Antibody Fv variants against a Rhizobium DUF6894 domain-containing protein

The binder covers a patch of strands and an adjoining glycine-rich loop on the target, a DUF6894 domain-containing protein from Rhizobium. This surface mixes acidic, basic and hydrophobic side chains. Every structure here is modeled and every verdict on binding is predicted from those models, so nothing is measured.

Target sequence: MTRYFFDIDNGDGFIPDQMGKNLDRNVEITDEIAQIVTDISNDEINGRDDFRVKVSVRDEAGNPIAVSTMTFATEWLKKES

Starting antibody Fv: VH: EVQLVQSGAEVKKPGASVKVSCKASGYTFTGSSIHWVRQAPGQGLEWMGRIYPKNGITNYAQKFQGRVTMTRDTSISTAYMELSRLRSDDTAVYYCARGLFDYWGQGTLVTVSS VL: QSVLTQPPSVSEAPRQRVTISCSGSSSNILVHFVHWYQQLPGKAPKLLIYYEDERAAGVSDRFSGSKSGTSASLAISGLQSEDEADYYCAAIDSSLNETVFGGGTKLTVL

Predicted structure:
């Protein structure tokens, strides 16, 4: 069981994780990232066609473990685009 | 058409304060942060801090902590940056910029001289 | 002394290609988006590339951005005299909890 921290960069600002979570396996890390991305998407989609988010994972010593990037992109299929 | 229109140039003496305004239009003011960036003559860009207009939460660069105050008035879609205890090396163009820095104000020259 | 390091100047002939580097660290470029700004003489900066590789609205496809590890690059192909400007990279630094800019690169088209 290792404590990991999940920091968010949405291009507009940086949200450091101050609490962290105790997790045992990489699949638990990926599941936590997916939860964070879902929560961010609910908050950020309002009125936007495009945005990206990075979720960066560090251990308790501050070593980088993983970085996930989520991209939300809308292509409008109007005539003469 | 997003616009950020800043207040006019200012001349100040050392020790004074300056307050620069940035009026936003063409988008939902509370939906994006406002950053303040300055540029001394012949120098590069220097980030001063940001404010999120919805709740007024700020984050200041350490260099300016204690001298800078960023505020907003959501009723008129306007952000403010106040820099106190001015000295000659605060002479710069001061810019506001929206969230992703996709739109910038025209800049406000602040000259500090005796 | 910038947290993000850029060459102070680059130059190249018209219609050629130039690359501007931006070197950072594991607290910034490795884990954060990199953005690029163009500043024409006497003008406010203008967003050129965001999210490492996305062109801002109205930006020519002659401009492209990329990132590898702790370094990012802006490439400009088909150089034109209008491209003469200062170019800045930027990213969040998590150890400072600040946005940091590179020192800027002056591009000259010879």
């Amino acid at each position: 069981m290792t404590r990991y921290f999940f920091d968010i960069d949405n291009g507009d600002g940086f949200i450091p994780d101050q609490m962290g979570k105790n997790l045992d396996r990489n699949v638990e890390i990926t599941d936590e990232i997916a939860q964070i991305v879902t929560d961010i998407s609910n908050d950020e989609i309002n009125g936007r066609d495009d945005f990206r988010v990075k979720v960066s994972v560090r251990d308790e010593a501050g070593n980088p473990i993983a970085v996930s990037t989520m991209t939300f992109a809308t292509e409008w299929l109007k005539k003469e685009s | 058409e997003v616009q950020l229109v800043q207040s006019g140039a200012e001349v100040k003496k050392p020790g004074a304060s300056v307050k620069v305004s940035c009026k936003a239009s063409g988008y939902t003011f509370t939906g994006s942060s406002i950053h303040w960036v300055r540029q001394a003559p012949g120098q590069g860009l220097e980030w001063m801090g940001r404010i999120y207009p919805k709740n007024g939460i700020t984050n200041y660069a350490q260099k300016f902590q204690g001298r800078v105050t960023m505020t907003r008035d959501t009723s008129i879609s306007t952000a403010y940056m106040e820099l106190s205890r001015l000295r000659s090396d605060d002479t710069a163009v001061y810019y506001c910029a929206r969230g992703l820095f996709d739109y910038w104000g025209q800049g406000t020259l602040v000259t500090v001289s005796s | 002394q910038s947290v993000l390091t850029q060459p102070p100047s680059v130059s190249e002939a018209p219609r050629q290609r130039v690359t501007i580097s931006c070197s950072g660290s594991s607290s910034n470029i490795l884990v954060h988006f990199v953005h690029w700004y163009q500043q024409l003489p006497g003008k406010a900066p203008k967003l050129l590339i965001y999210y490492e590789d996305e062109r801002a609205a109205g930006v020519s496809d002659r401009f492209s951005g990329s990132k590898s590890g702790t370094s990012a690059s802006l490439a400009i192909s088909g150089l034109q005299s209008e491209d003469e400007a200062d170019y800045y990279c930027a990213a969040i630094d998590s150890s400072l909890n600040e946005t940091v800019f590179g020192g800027g690169t002056k591009l000259t088209v010879l």

Numbering runs sequentially along each chain and follows no antibody scheme. At the start, heavy-chain S33 and H35 hydrogen-bond to target D12 in the loop, while the light chain reaches from target F14 across the strands to R52 and K54. Each mutant is made from, and compared with, the parent sequence, meaning the best design so far.

1. The first mutant combines light-chain D53E and S94D. In the parent sequence, D53 forms a salt bridge with target R52, and S94 rests against target F14. With these swaps, the binder may well bind less avidly, the prediction suggests, and neither is kept. The salt bridge survives, but light-chain D94 sits near the like-charged target D7, and light-chain Y51 loses hydrogen bonds to target R48 and R52. Either change could account for the loss.

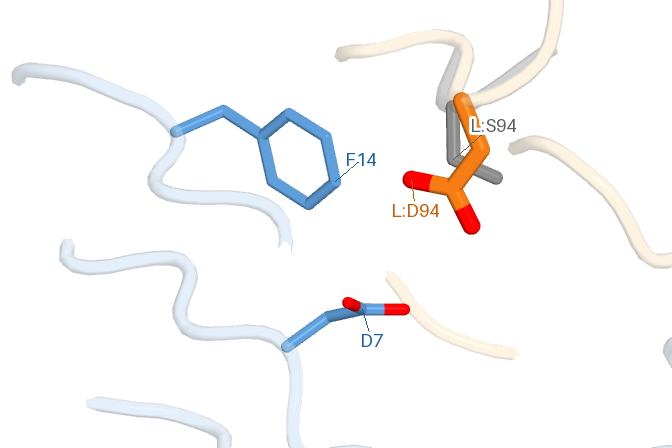
Light-chain S94D beside target D7 and F14, with the old side chain gray, the new one orange and target residues blue. Here and below, any dashes link polar atoms that lie close in one sampled model; the discussion ignores those that don't recur across predictions.

2. Light-chain F33Y and Y51M alter the middle of the interface. F33 lies against target D9, R52, V53, K54 and T69, and its backbone bonds to D9. Y51 contacts target F51 and hydrogen-bonds with R48 and R52. Once these swaps are in place, the binder is predicted to bind far more loosely, so the parent sequence stands. The model finds no reliable placement, leaving no new contacts to explain the result.

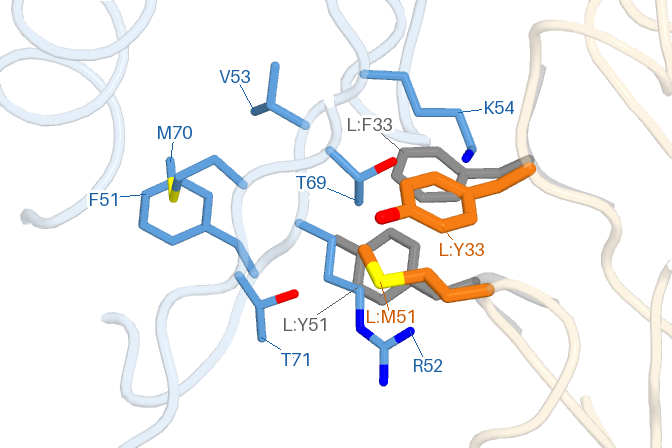
Light-chain F33Y and Y51M laid onto the earlier design's pose, near target F51, R52, V53, K54 and T69.

3. Heavy-chain S33E replaces a serine bonded to target D12, and light-chain Y51H replaces the tyrosine beside target R48, F51 and R52. Relative to the parent sequence, the pair seems to disfavor complex formation in the model and is dropped. Heavy-chain E33 only grazes target D12 and G13, while light-chain H51 keeps target R52 but loses R48 and F51. An acid probably suits the neighborhood of target D12 poorly, and the smaller ring may add to the cost.

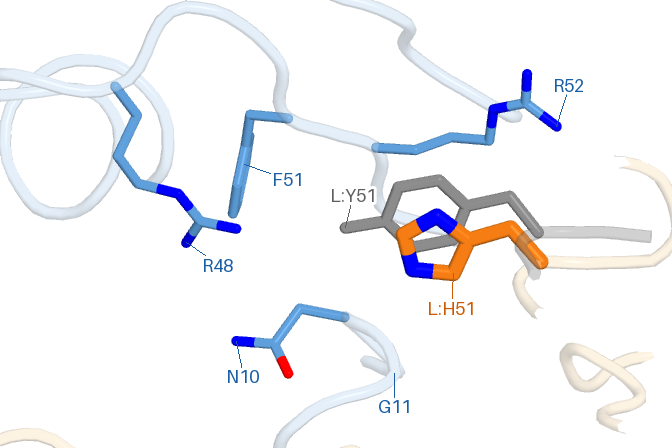
Light-chain Y51H with target N10, G11, R48, F51 and R52.

4. Light-chain F33E changes the ring lying across the target strands, and light-chain I92L changes a side chain touching target G13 and F14. What they produce is much weaker predicted binding, and both are discarded. No trustworthy pose emerges. Putting a carboxylate in the ring's place near target D9 is plausibly costly, though the leucine's share is unknown.

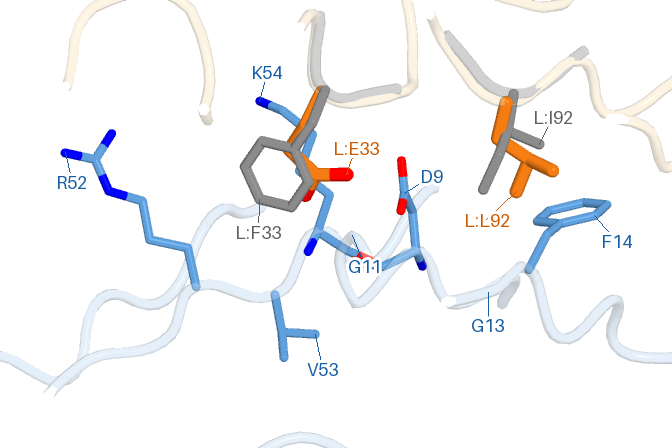
Light-chain F33E and I92L laid onto the earlier design's pose, near target D9, G13, F14, R52 and K54.

5. Light-chain F33I and Y51F trade the ring against target V53 and K54 for a branched side chain and remove the hydroxyl from the tyrosine bonded to target R48. With these swaps, the binder is expected to bind far less avidly, and the parent sequence stays. The pose is too uncertain to read, but hydrophobic character alone appears insufficient at this pair of positions.

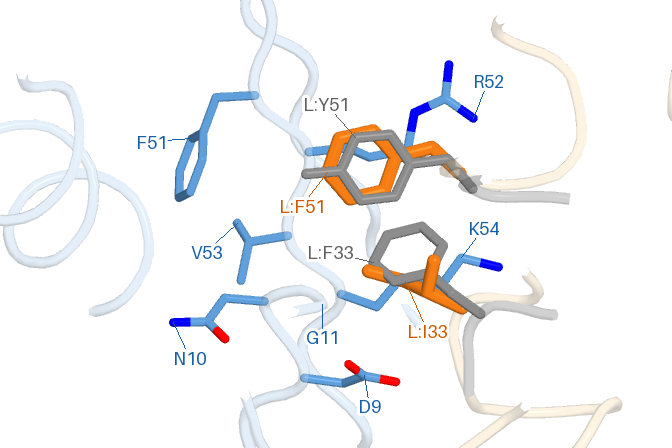
Light-chain F33I and Y51F with target D9, F51, R52, V53 and K54.

6. Heavy-chain S32Y, at a serine that just brushes target D12, accompanies light-chain F33E at the ring over the strands. Once both are introduced, the binder is predicted to hold the target much more loosely, and neither is retained. The complex cannot be placed with confidence. Light-chain F33E, shared with mutant 4, is the likelier cause, although it is not tested alone.

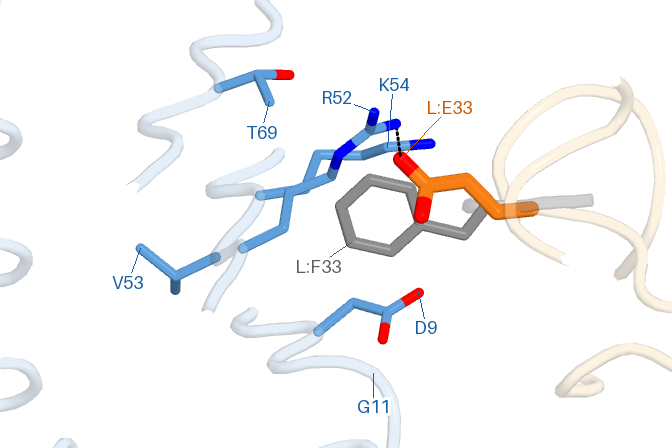
Light-chain F33E with target D9, R52, V53, K54 and T69.

7. Heavy-chain S32D and F101R replace the serine at the edge of target D12 and a phenylalanine with no lasting target contact. Relative to the parent sequence, they seem to favor complex formation in the model, and both are carried forward. Heavy-chain D32 forms a salt bridge with target R48, which loses its bond to light-chain Y51. Heavy-chain H35 gains a hydrogen bond to target D12, and light-chain H35 bonds to the target G11 backbone. These gains may outweigh the lost contacts and the closeness of heavy-chain R101 to the positive target R48.

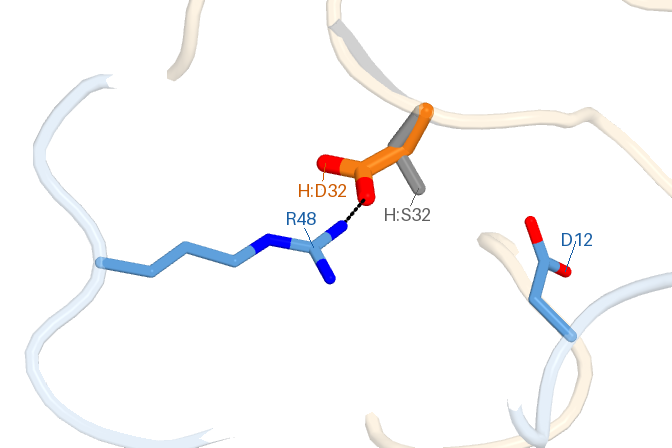
Heavy-chain S32D with target D12 and R48.

8. Light-chain H32G and I92G remove two side chains. H32 hydrogen-bonds to target D9 and leans on F14, while I92 meets target G13 and F14. What the swaps produce is tighter predicted binding, and this mutant becomes the parent sequence. The glycines hardly reach the target, but heavy-chain R50 now bonds to the target D12 backbone, heavy-chain H35 presses against that residue, and light-chain V31 meets target F14. Less bulk probably lets the target loop settle closer to the heavy chain.

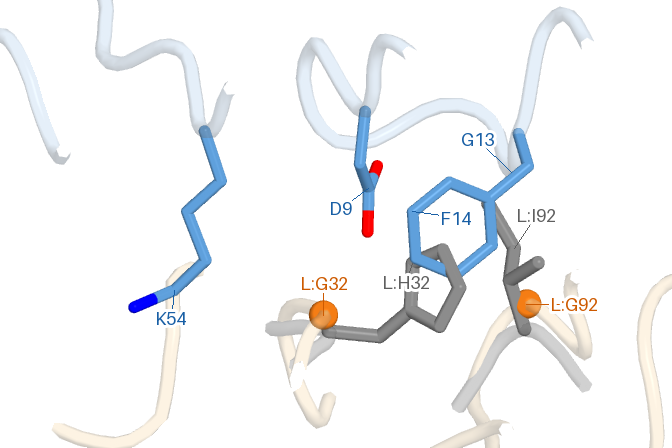
Light-chain H32G and I92G with target D9, G13, F14 and K54.

9. Light-chain E52D shortens the acid paired with target K54, and light-chain G92I restores isoleucine where glycine skims target G13 and F14. With these swaps, the binder may well bind far less avidly, by prediction, so both are dropped. The salt bridge persists and the isoleucine regains its contacts, but heavy-chain R50 loses its bonds to the backbone of target D12 and F14. This supports the idea that bulk at light-chain position 92 obstructs the loop, though the shorter acid may contribute.

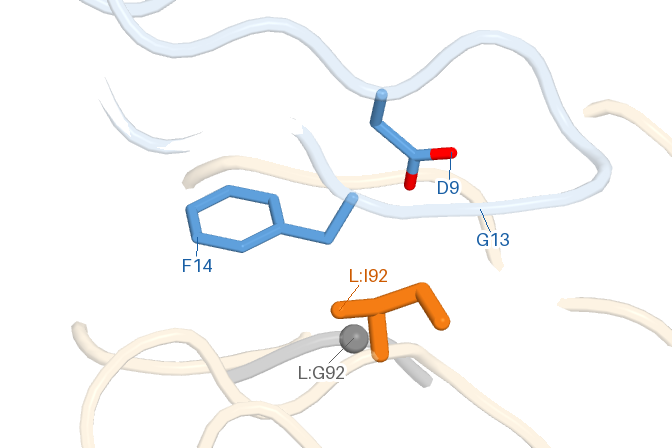
Light-chain G92I with target D9, G13 and F14.

10. Heavy-chain D102S removes an acid with no persistent target contact, and light-chain E54A removes one paired with target R52. Once these swaps are made, the binder is predicted to bind more tightly, and both join the parent sequence. The alanine gives up the salt bridge, yet light-chain Y50 now hydrogen-bonds to target D50, and heavy-chain L100 and R101 settle against target D12 and G11, respectively. Shedding negative charge may ease the approach to these acidic parts of the target.

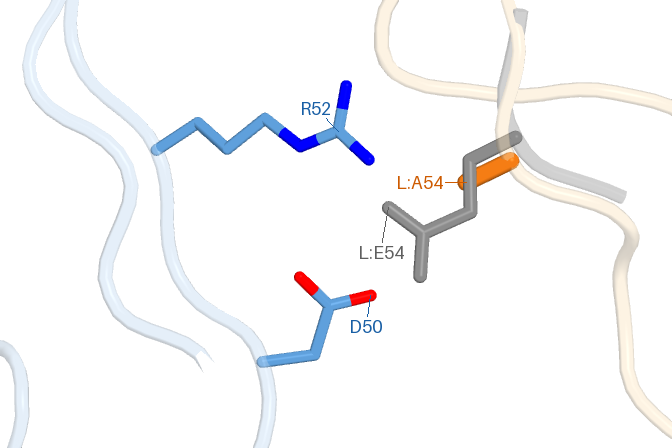
Light-chain E54A with target D50 and R52.

11. Light-chain F33R and S94G replace the ring against target D9, N10 and R52 through K54, and the serine against target F14. Relative to the parent sequence, they seem to disfavor the modeled complex strongly and are set aside. Light-chain R33 keeps the backbone bond to target D9 but brings positive charge near target K54, whose salt bridge to light-chain E52 disappears. The glycine nearly loses target F14. Repulsion and poorer packing probably act together.

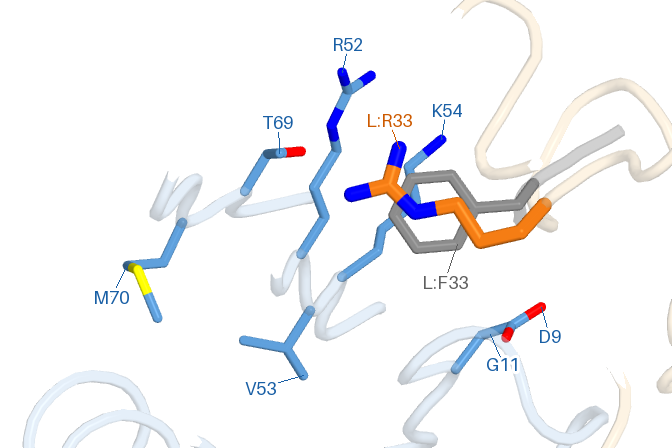
Light-chain F33R with target D9, G11, R52, V53 and K54.

12. Light-chain V31I and G32M enlarge a valine touching target F14 and S56 and a glycine only faintly in contact with target D9, F14 and K54. What they produce is essentially unaltered predicted binding, and the parent sequence is retained. The isoleucine reaches target V67 and makes a backbone bond to S56, while the methionine lies along target D9, G13 and F14. The added contacts bring no clear gain, but light-chain position 32 apparently need not be tiny.

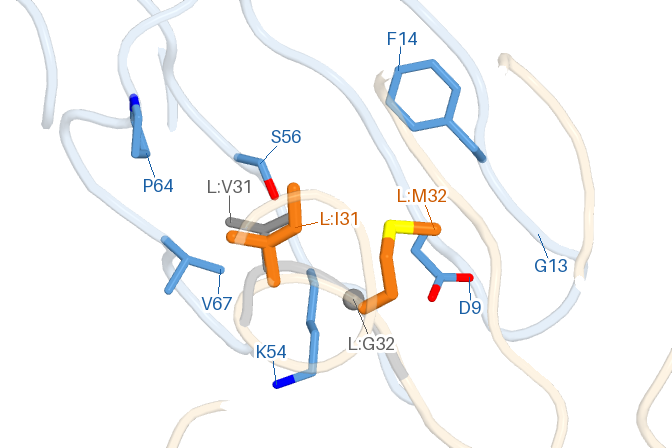
Light-chain V31I and G32M with target D9, G13, F14, S56 and V67.

13. Heavy-chain R50Y replaces the arginine bonded to the backbone of target D12 and F14, and light-chain F33G deletes the ring over the strands. With these swaps, the binder is expected to bind much less avidly, and neither is kept. There is no dependable pose to inspect, though disturbing both the loop and the strand contacts is a plausible cause.

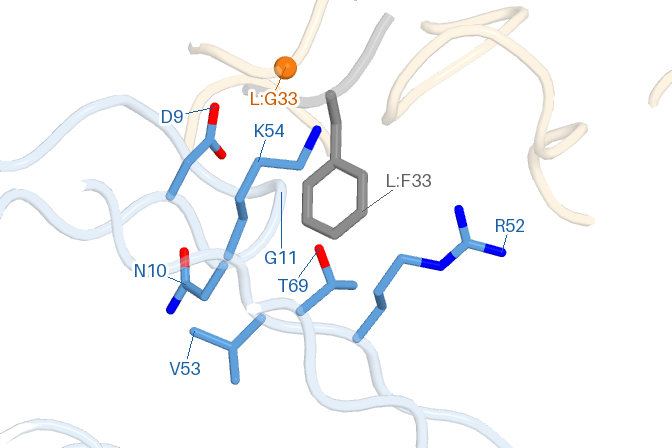
Light-chain F33G with target D9, N10, R52, V53 and K54.

14. Heavy-chain S33R and light-chain D53I replace a hydrogen-bond partner of target D12 and a salt-bridge partner of target R52. Once both are in place, the binder binds more loosely in the prediction, so the parent sequence stands. The new arginine pairs with target E44 and touches D12 without the former hydrogen bond. The isoleucine scarcely meets target R52, and the backbone of light-chain Y51 loses its bond to that residue. The new salt bridge apparently cannot repay these losses.

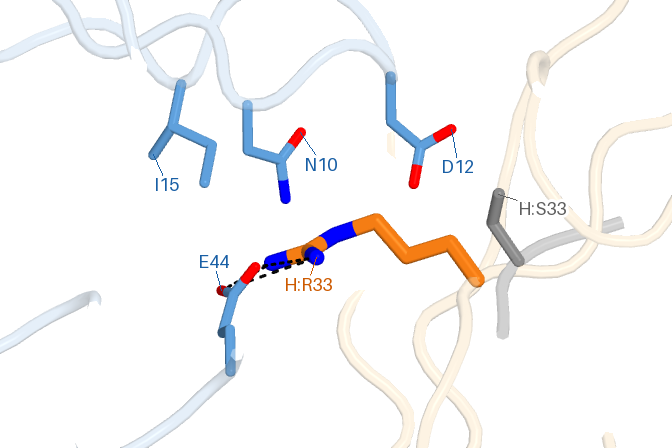
Heavy-chain S33R with target N10, D12, I15 and E44.

15. Heavy-chain H35N and R101Y change the histidine that touches and bonds to target D12 and the arginine resting on target G11. Relative to the parent sequence, the pair is predicted to disfavor complex formation and is dropped. The asparagine keeps the hydrogen bond without the packing, and the tyrosine finds no stable contact. Heavy-chain R50 gains a salt bridge to target D12 but releases the F14 backbone, and heavy-chain D32 parts from target R48. The loop seems to sit less favorably.

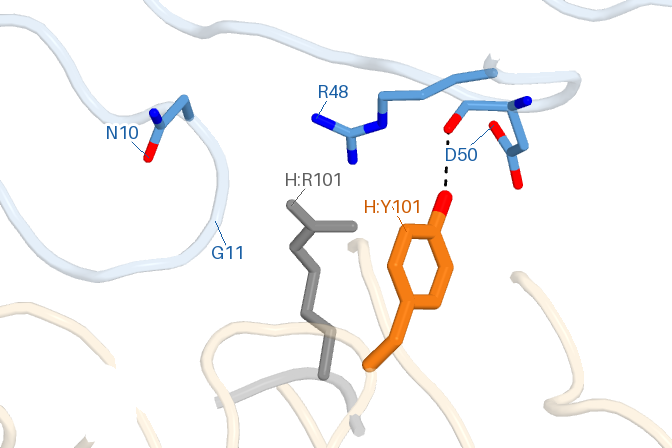
Heavy-chain R101Y with target N10, G11, R48 and D50.

16. Heavy-chain G99P replaces a glycine that grazes target D12, and light-chain S94K replaces the serine on target F14. What these swaps produce is weaker computed binding, and neither goes forward. The lysine pairs with target D7 and bonds to S56, though it also nears the positive target R58. The proline makes no lasting contact, heavy-chain L100 loses target D12, and heavy-chain D32 loses target R48. Proline may distort the heavy-chain loop enough to outweigh any benefit from lysine.

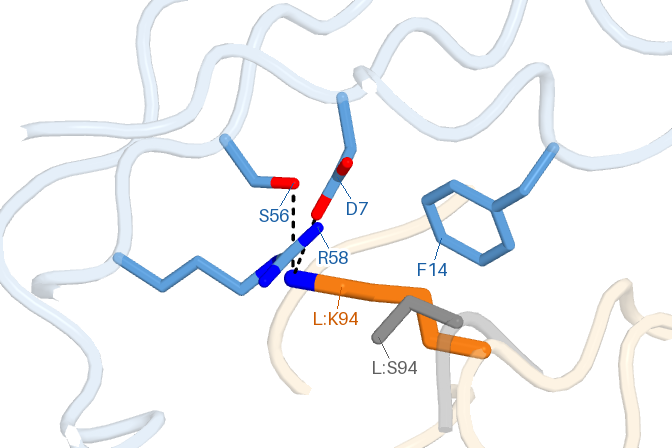
Light-chain S94K with target D7, F14, S56 and R58.

17. Light-chain H35D and S94P alter the histidine bonded to the target G11 backbone and the serine beside target F14. With these swaps, the binder may well bind far less avidly, according to the model, and the parent sequence stays. The proline touches target D7 and F14, but the aspartate is disengaged. Although heavy-chain R101 gains a salt bridge to target D9, heavy-chain H35 loses target D12 and heavy-chain D32 loses target R48. Replacing a hydrogen-bond donor with an acid probably unsettles this acidic loop.

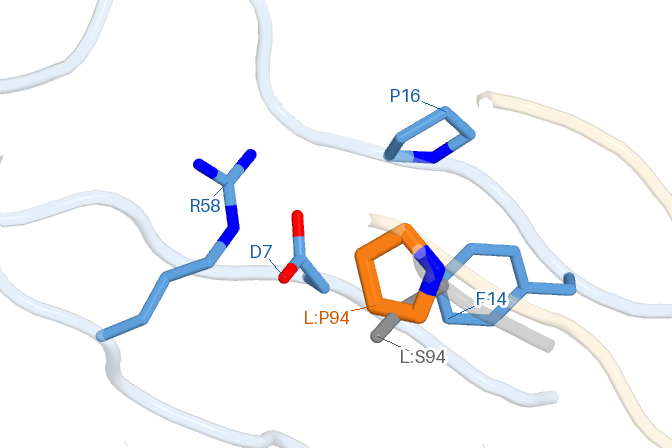
Light-chain S94P with target D7, F14, P16 and R58.

18. Heavy-chain L100I changes a leucine that holds target D12 by packing and a backbone bond, while light-chain F33G removes the ring over the strands. Once both swaps are made, the binder is predicted to bind far more loosely, and they are discarded. The glycine retains only its backbone bond to target D9, the isoleucine merely skims the loop, and light-chain H35 loses target G11. The backbone bond alone seems a poor substitute for the ring, although the branched isoleucine may also displace the loop.

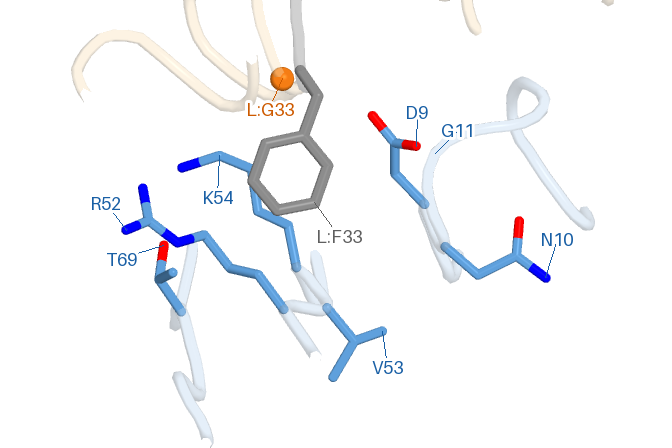
Light-chain F33G with target D9, N10, G11, R52, V53 and K54.

The best design overall is mutant 10, predicted to bind far better than the start. It carries heavy-chain S32D, F101R and D102S with light-chain H32G, I92G and E54A.

Final sequence: VH: EVQLVQSGAEVKKPGASVKVSCKASGYTFTGDSIHWVRQAPGQGLEWMGRIYPKNGITNYAQKFQGRVTMTRDTSISTAYMELSRLRSDDTAVYYCARGLRSYWGQGTLVTVSS VL: QSVLTQPPSVSEAPRQRVTISCSGSSSNILVGFVHWYQQLPGKAPKLLIYYEDARAAGVSDRFSGSKSGTSASLAISGLQSEDEADYYCAAGDSSLNETVFGGGTKLTVL

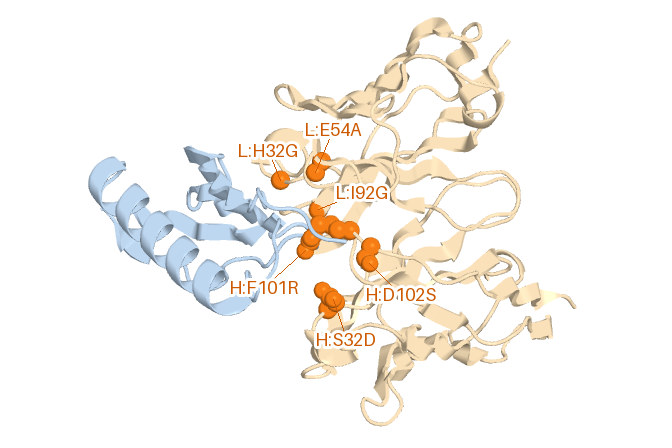
The whole final complex, with the target pale blue, the binder pale orange and side chains that differ from the start as orange spheres.

The predictions favor a binder that gives the target loop from G11 to F14 room and surrounds it with hydrogen-bond partners. Heavy-chain S33, H35, R50 and L100 gather around target D12, light-chain H35 holds the target G11 backbone, and glycine at light-chain position 92 appears to supply the space. Over the strands, the favored residues are the aromatic light-chain F33 and Y51, and every mutant that replaces that phenylalanine fares far worse. Acids are favored where they meet basic partners: heavy-chain D32 with target R48, light-chain E52 with target K54, and light-chain D53 with target R52. A further acid at light-chain position 54 appears dispensable, and no mutant improves on serine at light-chain position 94.

The predictions argue against charge or loss of the ring at light-chain position 33, bulk at light-chain position 92, acids at heavy-chain position 33 or light-chain position 35, and proline at heavy-chain position 99. Because the swaps all come in pairs, each of these preferences is an inference. Across the series, a new contact at the rim seems to matter less to predicted binding than keeping the target loop seated.